The target is a cupin 2 conserved barrel domain-containing protein from the leotiomyceta fungi, and the sequence used here may be just one domain of it.

Target sequence: MSQDEAERKVREWGFNSVFTWTDRPNAHYPPHTHAGLTTHLILQGSLTLTYPDDEEPTKLVCGPGFRLDVDAHRRHEVWIGESGCTYVIGE

Its binding site is made of β-strands rich in aromatic side chains, with several histidines in the adjoining loops. We start from a helical minibinder of 63 residues.

Starting design: QQQMEQAIQQFAQQAFQEAQENGESDKELEKQMEKYLRETGLDSEEARRLLRRLFRRMKEGVF

This is the structural model for those sequences.
């Protein structure tokens, strides 16, 4: 799936602000939040996400083709895989 | 319009990453933005809003 096709798809899902981002291998997002619902469509590479405020937090591994939505105000932490990760983000 | 958005996204991503690596201030990033818009002829209210939205998101943590 091309970047243009992926961005169009995320806009069709109903997100008004859409762009593609590539994180470097092993990048780390410490626990944080966003004010609105965000979607992420993985195009290349992988990442691992956890919700540290859950009663029994688990790690979710996401690879190409996966759609990962993070609810508004839900605190999350992310580790980017060894090959980096490219994803389309919508909010 | 789609080509403009892609060009602005590429610029924003590169400029932000360089600023973080070099410890550059927000003032320096704003200067790079102004230079980019002037040199490319893309200076519009729409382009400025997009650039500032991207920079804000990158500061918060893209993911």
């Amino acid at each position: 799936m091309s970047q243009d096709e992926a961005e169009r798809k995320v806009r069709e899902w109903g997100f008004n602000s859409v762009f593609t981002w590539t994180d470097r291998p092993n990048a780390h997002y410490p626990p944080h939040t966003h004010a609105g619902l965000t979607t992420h469509l993985i195009l290349q590479g992988s990442l691992t996400l956890t919700y540290p405020d859950d009663e029994e937090p688990t790690k979710l591994v996401c690879g190409p083709g996966f759609r990962l939505d993070v609810d508004a105000h839900r605190r999350h932490e992310v580790w980017i895989g060894e090959s980096g990760c490219t994803y389309v983000i919508g909010e | 319009q789609q080509q403009m958005e892609q060009a602005i996204q590429q610029f924003a991503q590169q400029a932000f990453q360089e600023a973080q690596e070099n410890g550059e201030s927000d003032k320096e990033l704003e200067k790079q933005m102004e230079k980019y818009l002037r040199e490319t002829g893309l200076d519009s209210e729409e382009a400025r809003r997009l650039l500032r939205r991207l920079f804000r998101r990158m500061k918060e943590g893209v993911f």

The binder's first helix runs past the target's Asp4, Arg11, Phe19 and Trp21, while its third helix meets Ser17, Phe19, Trp21, His34 and Glu91. The binder ends in a short loop of Gly61, Val62 and Phe63, whose last side chain sits in a pocket lined by target residues including Tyr29, His40, Val78 and Tyr87. All structures and binding effects here are computed, and none is an experimental measurement.

Can we order Q6G with R57N without worrying about losing binding?

Prediction: No, binding is expected to drop. In the starting design, the binder's Gln6 hydrogen-bonds to the target's Asp4. Arg57, on the third helix, lies against the target's Phe19 and His34, hydrogen-bonds to His34 and forms a salt bridge with Glu91. The variant has no reliable modelled placement. Glycine has no side chain and asparagine lacks arginine's reach and charge, so either mutation could be responsible.

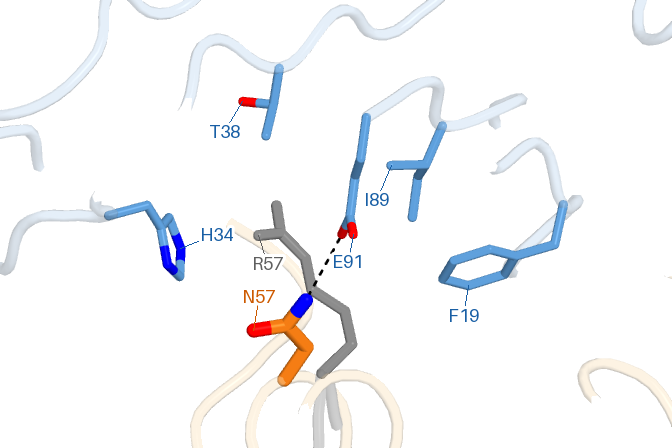
R57N near the target's Phe19, His34 and Glu91, with the old side chain in gray, the new one in orange and target residues in blue. Dashes in these pictures mark polar contacts in a single prediction; the discussion ignores those that don't recur across predictions.

Could you tell me whether Q17H tends to improve or spoil binding?

Prediction: It seems to do neither. The binder's Gln17, on the first helix, only grazes the target's Trp21 and Thr22. Histidine rests its ring against Trp21, but the closer contact apparently adds little, and the starting design stays.

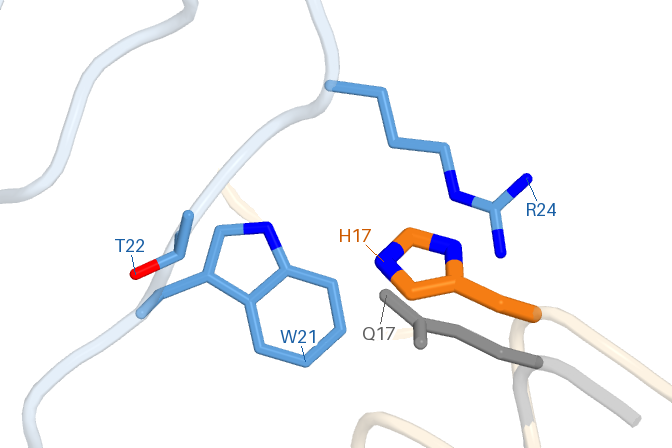
Q17H beside the target's Trp21, Thr22 and Arg24.

Does Q2E with F63M improve binding to the target?

Prediction: No, the computed effect is roughly neutral. Binder position 2 trades a hydrogen bond to the target's Asp4 for a negative charge close to that acid. Methionine at 63 keeps the backbone hydrogen bonds to the target's His34 and His76 and most pocket contacts, though it loses Leu68, and the binder's Val62 leaves Tyr29. The pocket seems to accept a flexible hydrophobic chain in place of a ring.

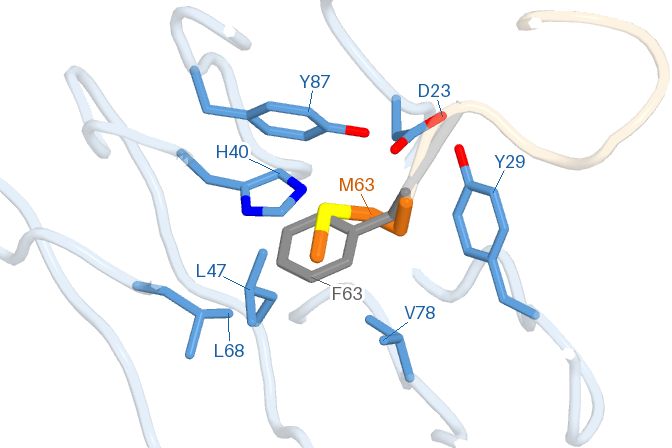
F63M among the target's Tyr29, His40, Leu68 and Tyr87.

Our budget covers only variants that improve binding. Does E60H with F63P qualify?

Prediction: It doesn't; predicted binding goes down. The binder's Glu60, at the end of the third helix, only brushes the target's His32 and His34, whereas Phe63 fills the pocket. No dependable complex emerges for the variant. Proline restricts the backbone and lacks an amide hydrogen, which could upset the loop, but E60H may contribute too.

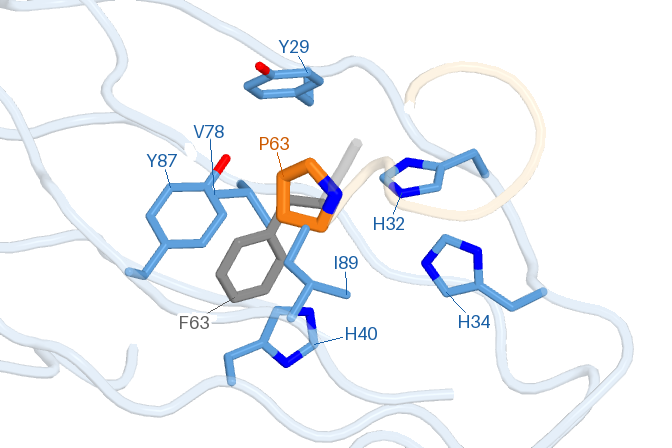
F63P with the target's Tyr29, His34, His40 and Tyr87.

Suppose someone swaps in Q6A and Q9W. Is that an upgrade for binding?

Prediction: No, a predicted downgrade. Both glutamines sit on the binder's first helix, where Gln6 hydrogen-bonds to the target's Asp4, and Gln9 bonds to the backbone of Val18 and touches Phe19. The variant's position on the target is uncertain. Losing those amides or adding a bulky indole might each do harm.

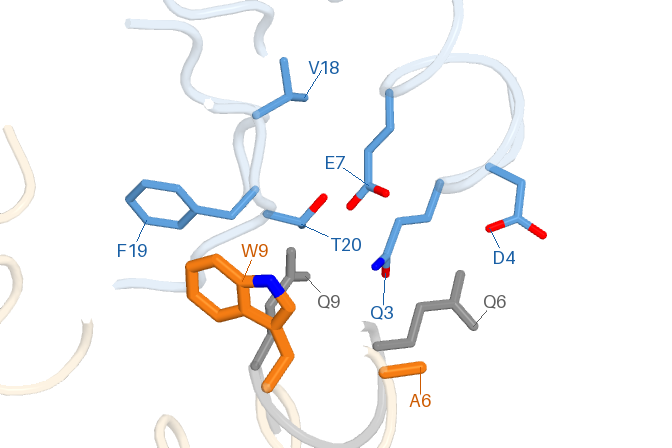
Q9W and Q6A near the target's Asp4, Val18 and Phe19.

Is it safe to order Q9N with R57Y if we want to keep binding?

Prediction: No, modelled binding falls. Asparagine shortens the binder side chain that reaches the target's Val18 backbone, and tyrosine removes the charge that pairs with its Glu91. Both are plausible causes, though there is no trustworthy structure to check them against.

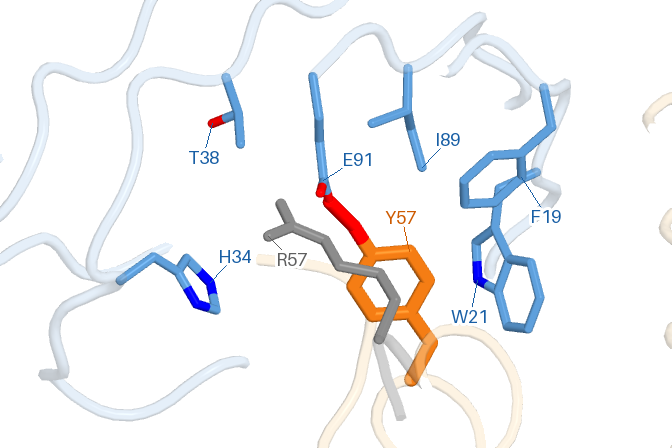
R57Y beside the target's Phe19, His34 and Glu91.

Would you say that R53Y with F63V tends to improve binding or spoil it?

Prediction: Neither, it appears. On the binder's third helix, Arg53 touches the target's Ser17, while tyrosine there reaches Phe19 and hydrogen-bonds to Glu91. Valine at 63 keeps the backbone bonds and the pocket contacts except Leu68, and the binder's Gln9 slips off Phe19. Gains and losses may cancel, or each may simply be small.

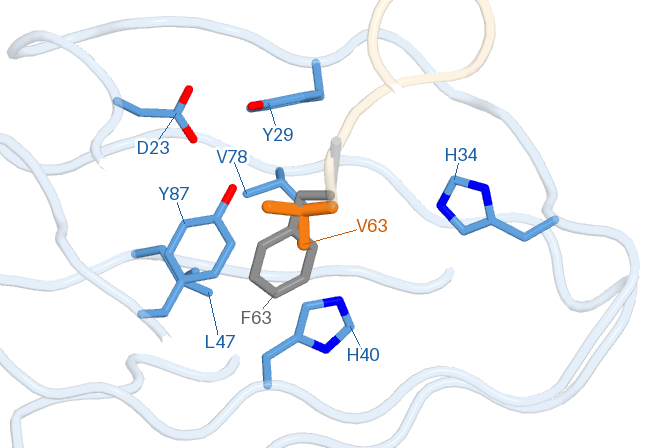
F63V among the target's Tyr29, His40, Val78 and Tyr87.

Does R53M on its own improve binding?

Prediction: No, it is modelled as about neutral. Methionine keeps arginine's contact with the target's Ser17 and also reaches Phe19. Extra hydrophobic contact from this position seems to buy little.

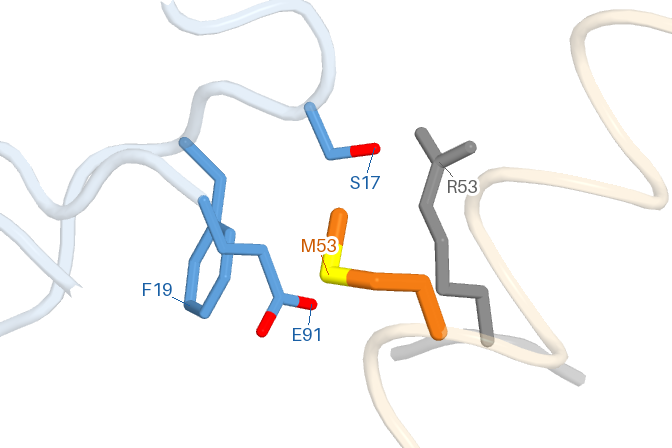
R53M near the target's Ser17, Phe19 and Glu91.

If we pay only for better binding, does Q2W with Q13M make the cut?

Prediction: It doesn't; computed binding declines. On the binder's first helix, Gln2 hydrogen-bonds to the target's Asp4 and Gln13 lies against Trp21. With hydrophobic replacements for both, the binder cannot be placed with any certainty, so contacts cannot tell us which mutation matters.

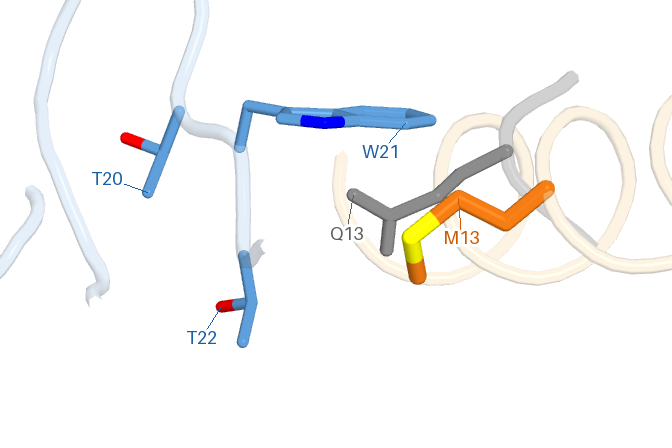
Q13M beside the target's Thr20, Trp21 and Thr22.

Say we put in E5A and V62L. Would that be an upgrade?

Prediction: No, a downgrade is expected. The binder's Glu5 forms a salt bridge with the target's Arg11, and Val62 nestles among the target's Phe19, Trp21, Tyr29 and Tyr87. The variant yields no convincing arrangement. Alanine cannot make the salt bridge, and leucine may crowd the rings, but their effects are not separated.

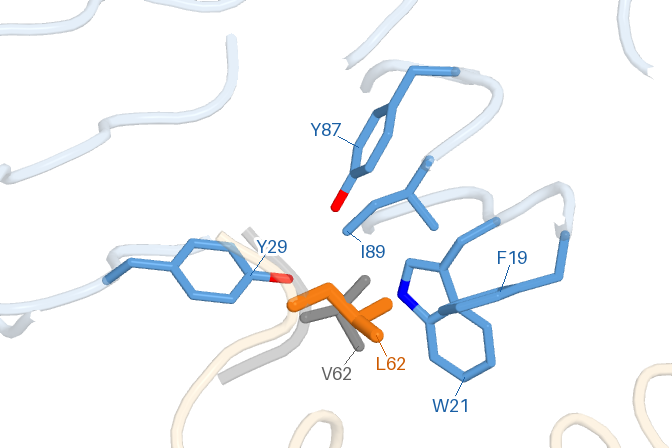
V62L among the target's Phe19, Trp21, Tyr29 and Tyr87.

Can we order L54K without fear of losing binding?

Prediction: Yes, binding is predicted to improve greatly. Leu54, on the binder's third helix, rests against the target's Phe19, whereas lysine makes no lasting target contact. Elsewhere, the binder's Gln13 gains contact with Phe19 and Gln17 hydrogen-bonds to the backbone of the target's Thr22. The binder's Arg57 leaves Phe19, and Val62 leaves Tyr29 and Tyr87.

The benefit therefore looks indirect: replacing leucine with a charged chain that is comfortable in water may let the first helix settle better along the target's strand. This variant becomes the best design so far, and L54K is carried forward.

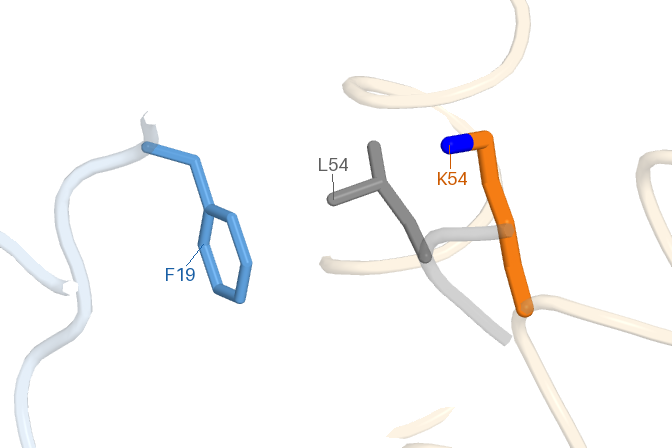
L54K with the target's Phe19.

On this new background, could you tell me whether R57V tends to improve or spoil binding?

Prediction: It is expected to spoil it badly. The binder's Arg57 lies against the target's His34 and forms the salt bridge with Glu91. With valine, no credible bound structure appears. Because this mutation comes alone, it suggests that arginine's length, charge or both matter here, which also fits the earlier asparagine and tyrosine variants.

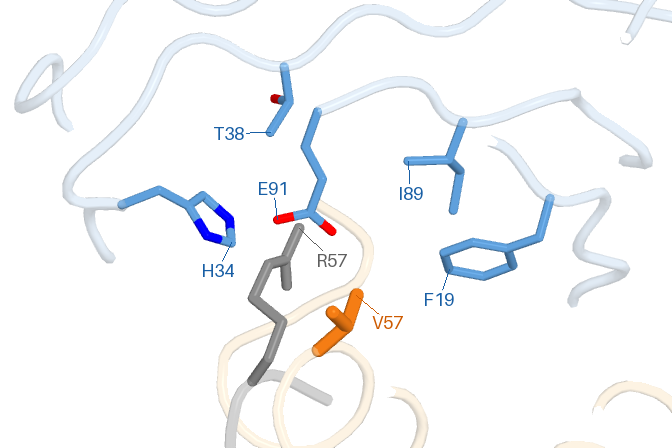
R57V near the target's Phe19, His34 and Glu91.

Does V62T improve binding to the target?

Prediction: No, it makes predicted binding much worse. Threonine keeps valine's contacts with the target's Phe19 and Trp21, adds Tyr87 and Ile89, and hydrogen-bonds to Tyr29, Tyr87 and, through its backbone, His40. The binder's Glu21 gains a salt bridge to the target's Arg24, but Gln13 loses Phe19, and Arg57 and Glu60 lose His34. Burying a hydroxyl among aromatic rings may cost more than the new bonds repay.

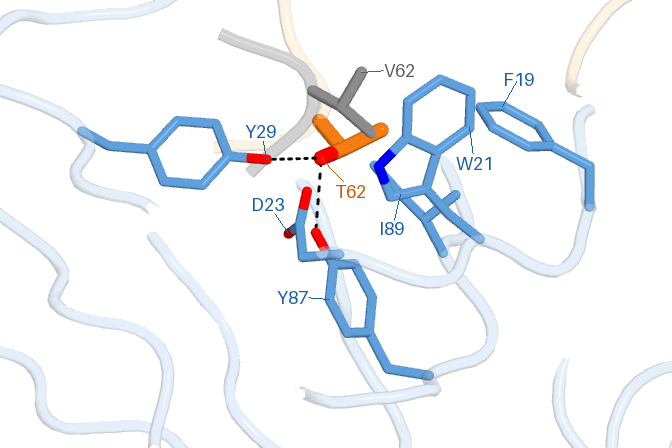
V62T among the target's Phe19, Trp21, Tyr29 and Tyr87.

With money only for gains in binding, does F63N qualify?

Prediction: It doesn't; modelled binding falls steeply. Phe63 here touches the target's Leu47, Leu49 and Leu68 along with the rest of the pocket. Asparagine loses those leucines while hydrogen-bonding to Asp23, His32 and Tyr87, and the binder's Arg57 comes away from His34. An amide must shed water to enter this largely hydrophobic pocket, and the new bonds probably fail to cover that cost.

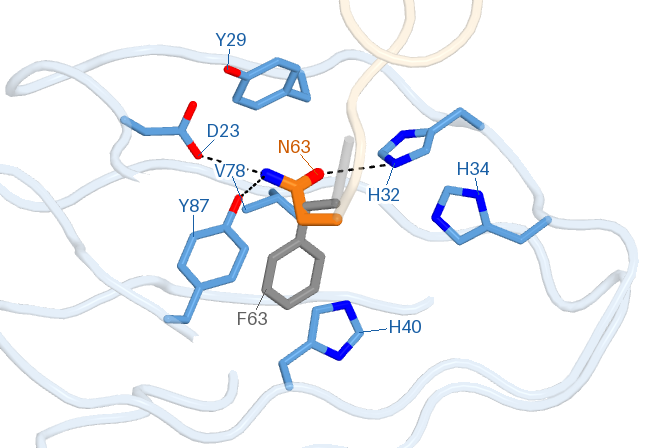
F63N with the target's Asp23, Tyr29, His32 and Tyr87.

Suppose Q20M and F63W go in together. Is that an upgrade?

Prediction: No, a large computed downgrade. The binder's Gln20 only skims the target's Trp21, while Phe63 is already closely surrounded in the pocket. Tryptophan may be too big for that space, but the variant's placement is unresolved and Q20M cannot be ruled out.

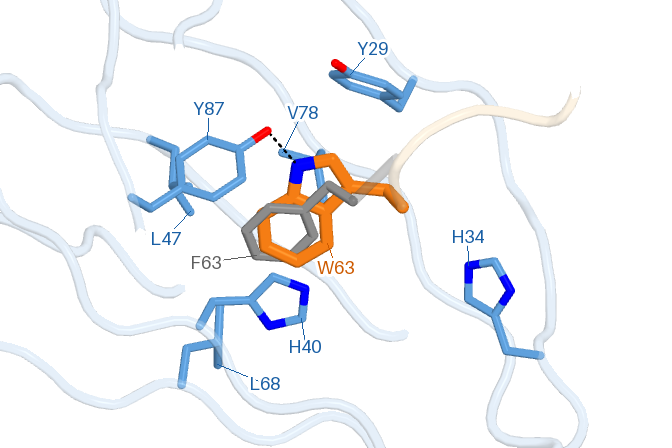
F63W among the target's Tyr29, His40, Leu47 and Leu68.

Can we order G61Y and count on keeping binding?

Prediction: No, binding is expected to drop sharply. The backbone of the binder's Gly61 hydrogen-bonds to the target's His34. Tyrosine loses that bond and leans on Tyr29, Pro30 and His32 instead. The binder's Arg57 and Glu60 also lose His34, and Gln13 loses Phe19, although Glu21 pairs with the target's Arg24. Glycine's flexibility may be what lets the loop turn snugly around His34.

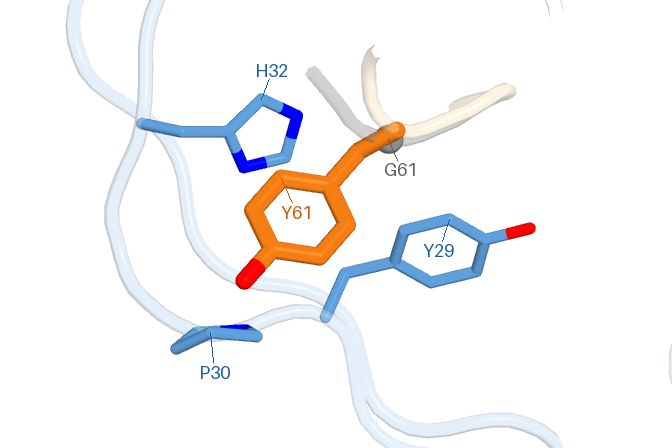
G61Y beside the target's Tyr29, Pro30 and His32.

Would you expect Q13N with F63V to improve or spoil binding?

Prediction: The pair is modelled to improve it. Asparagine at 13 stays against the target's Phe19 and Trp21 but gives up glutamine's hydrogen bond to the Thr20 backbone. Valine at 63 no longer reaches the pocket's leucines, yet keeps Tyr29, His40, Val78, Tyr87 and the backbone bonds to His34 and His76. The binder's Val62 regains Tyr87, and its Glu21 forms a salt bridge with the target's Arg24.

Smaller side chains of similar character may let the whole binder seat better, though neither mutation can take the credit alone. Both join L54K in the best design so far.

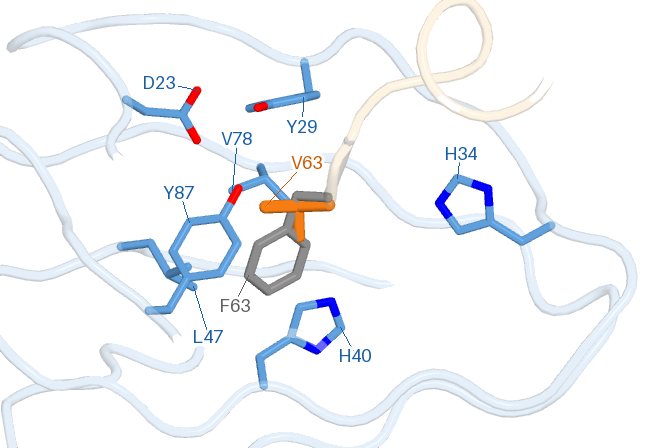
F63V with the target's Tyr29, His34, His40, Val78 and Tyr87.

Does adding R53Y and V62L improve binding?

Prediction: No, predicted binding gets worse. Neither arginine nor tyrosine at 53 holds a stable contact in this background. Leucine at 62 keeps valine's aromatic neighbours, adding the target's Ile89 and a backbone bond to His40, and the binder's Phe16 and Val63 gain contacts too. However, Gln17 loses its bond to the target's Thr22, and Glu21 parts from Arg24. The larger leucine might shift the first helix, but it is not tested alone.

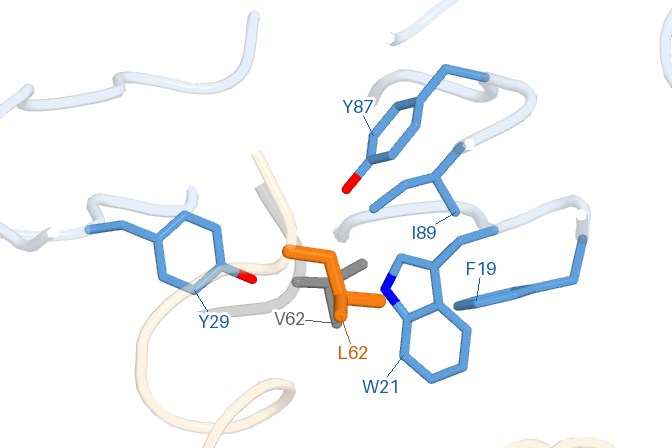
V62L near the target's Phe19, Trp21, Tyr87 and Ile89.

We can fund a variant only if it improves binding. Does K54L qualify?

Prediction: It doesn't; computed binding goes far down. The binder's Lys54 scarcely reaches the target's Ser17, while the restored leucine returns to Phe19. The binder's Gln6 and Asn13 gain hydrogen bonds, but Asn13 loses contact with the target's Phe19, Gln17 with Trp21, and Arg57 no longer lies as closely against Glu91. The reversal supports the idea that leucine here competes with the first helix for Phe19, and the lysine stays.

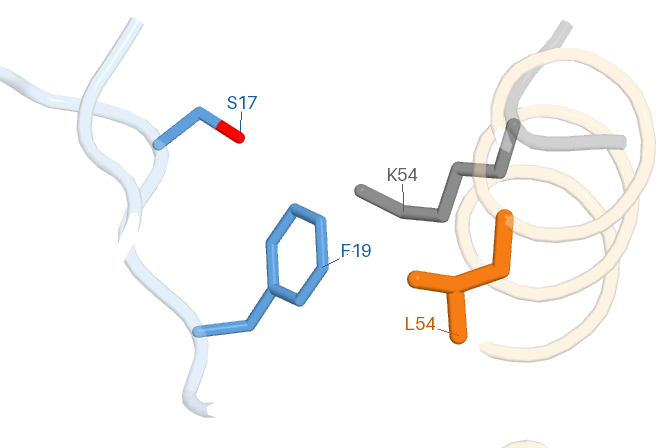
K54L beside the target's Ser17 and Phe19.

The best design overall carries Q13N, L54K and F63V. It is predicted to bind far better than the starting design, and its interface is modelled with confidence.

Final design: QQQMEQAIQQFANQAFQEAQENGESDKELEKQMEKYLRETGLDSEEARRLLRRKFRRMKEGVV

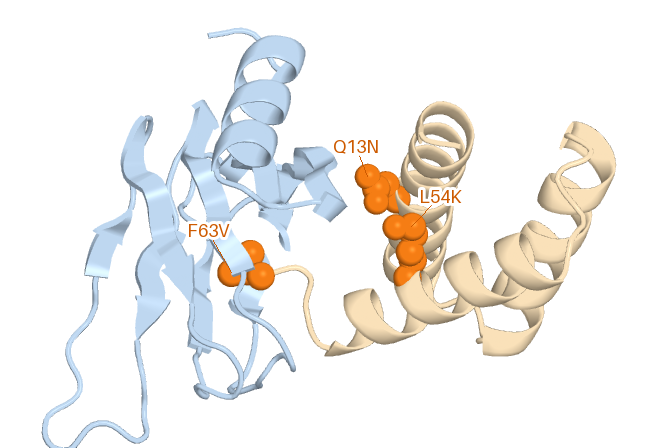
The final complex, with the target in pale blue, the binder in pale orange and the side chains that differ from the start as orange spheres.

What, then, does this target want from a binder? The predictions favor a first helix that covers the target's Phe19 and Trp21 with Gln9, Asn13 and Gln17, secured by Gln17's bond to the Thr22 backbone and Glu21's salt bridge to Arg24. On the third helix, they favor a long, positive Arg57 facing the target's Glu91, with Met58 on Trp21 and Glu60 bonded to His34. At binder position 54 they strongly prefer lysine to leucine, even though leucine touches the target more.

In the binder's closing loop, the predictions favor glycine at 61, valine at 62 and a hydrophobic residue of moderate size at 63, with the backbone bonded to the target's His34 and His76. Valine, phenylalanine and methionine all appear acceptable at 63, while variants carrying proline or tryptophan there fare worse, each alongside another mutation. The clearest things to avoid are polar side chains at 62 or 63, a bulky ring at 61 and the loss of Arg57. Across these models, an added contact seems to help only if the rest of the interface stays well seated.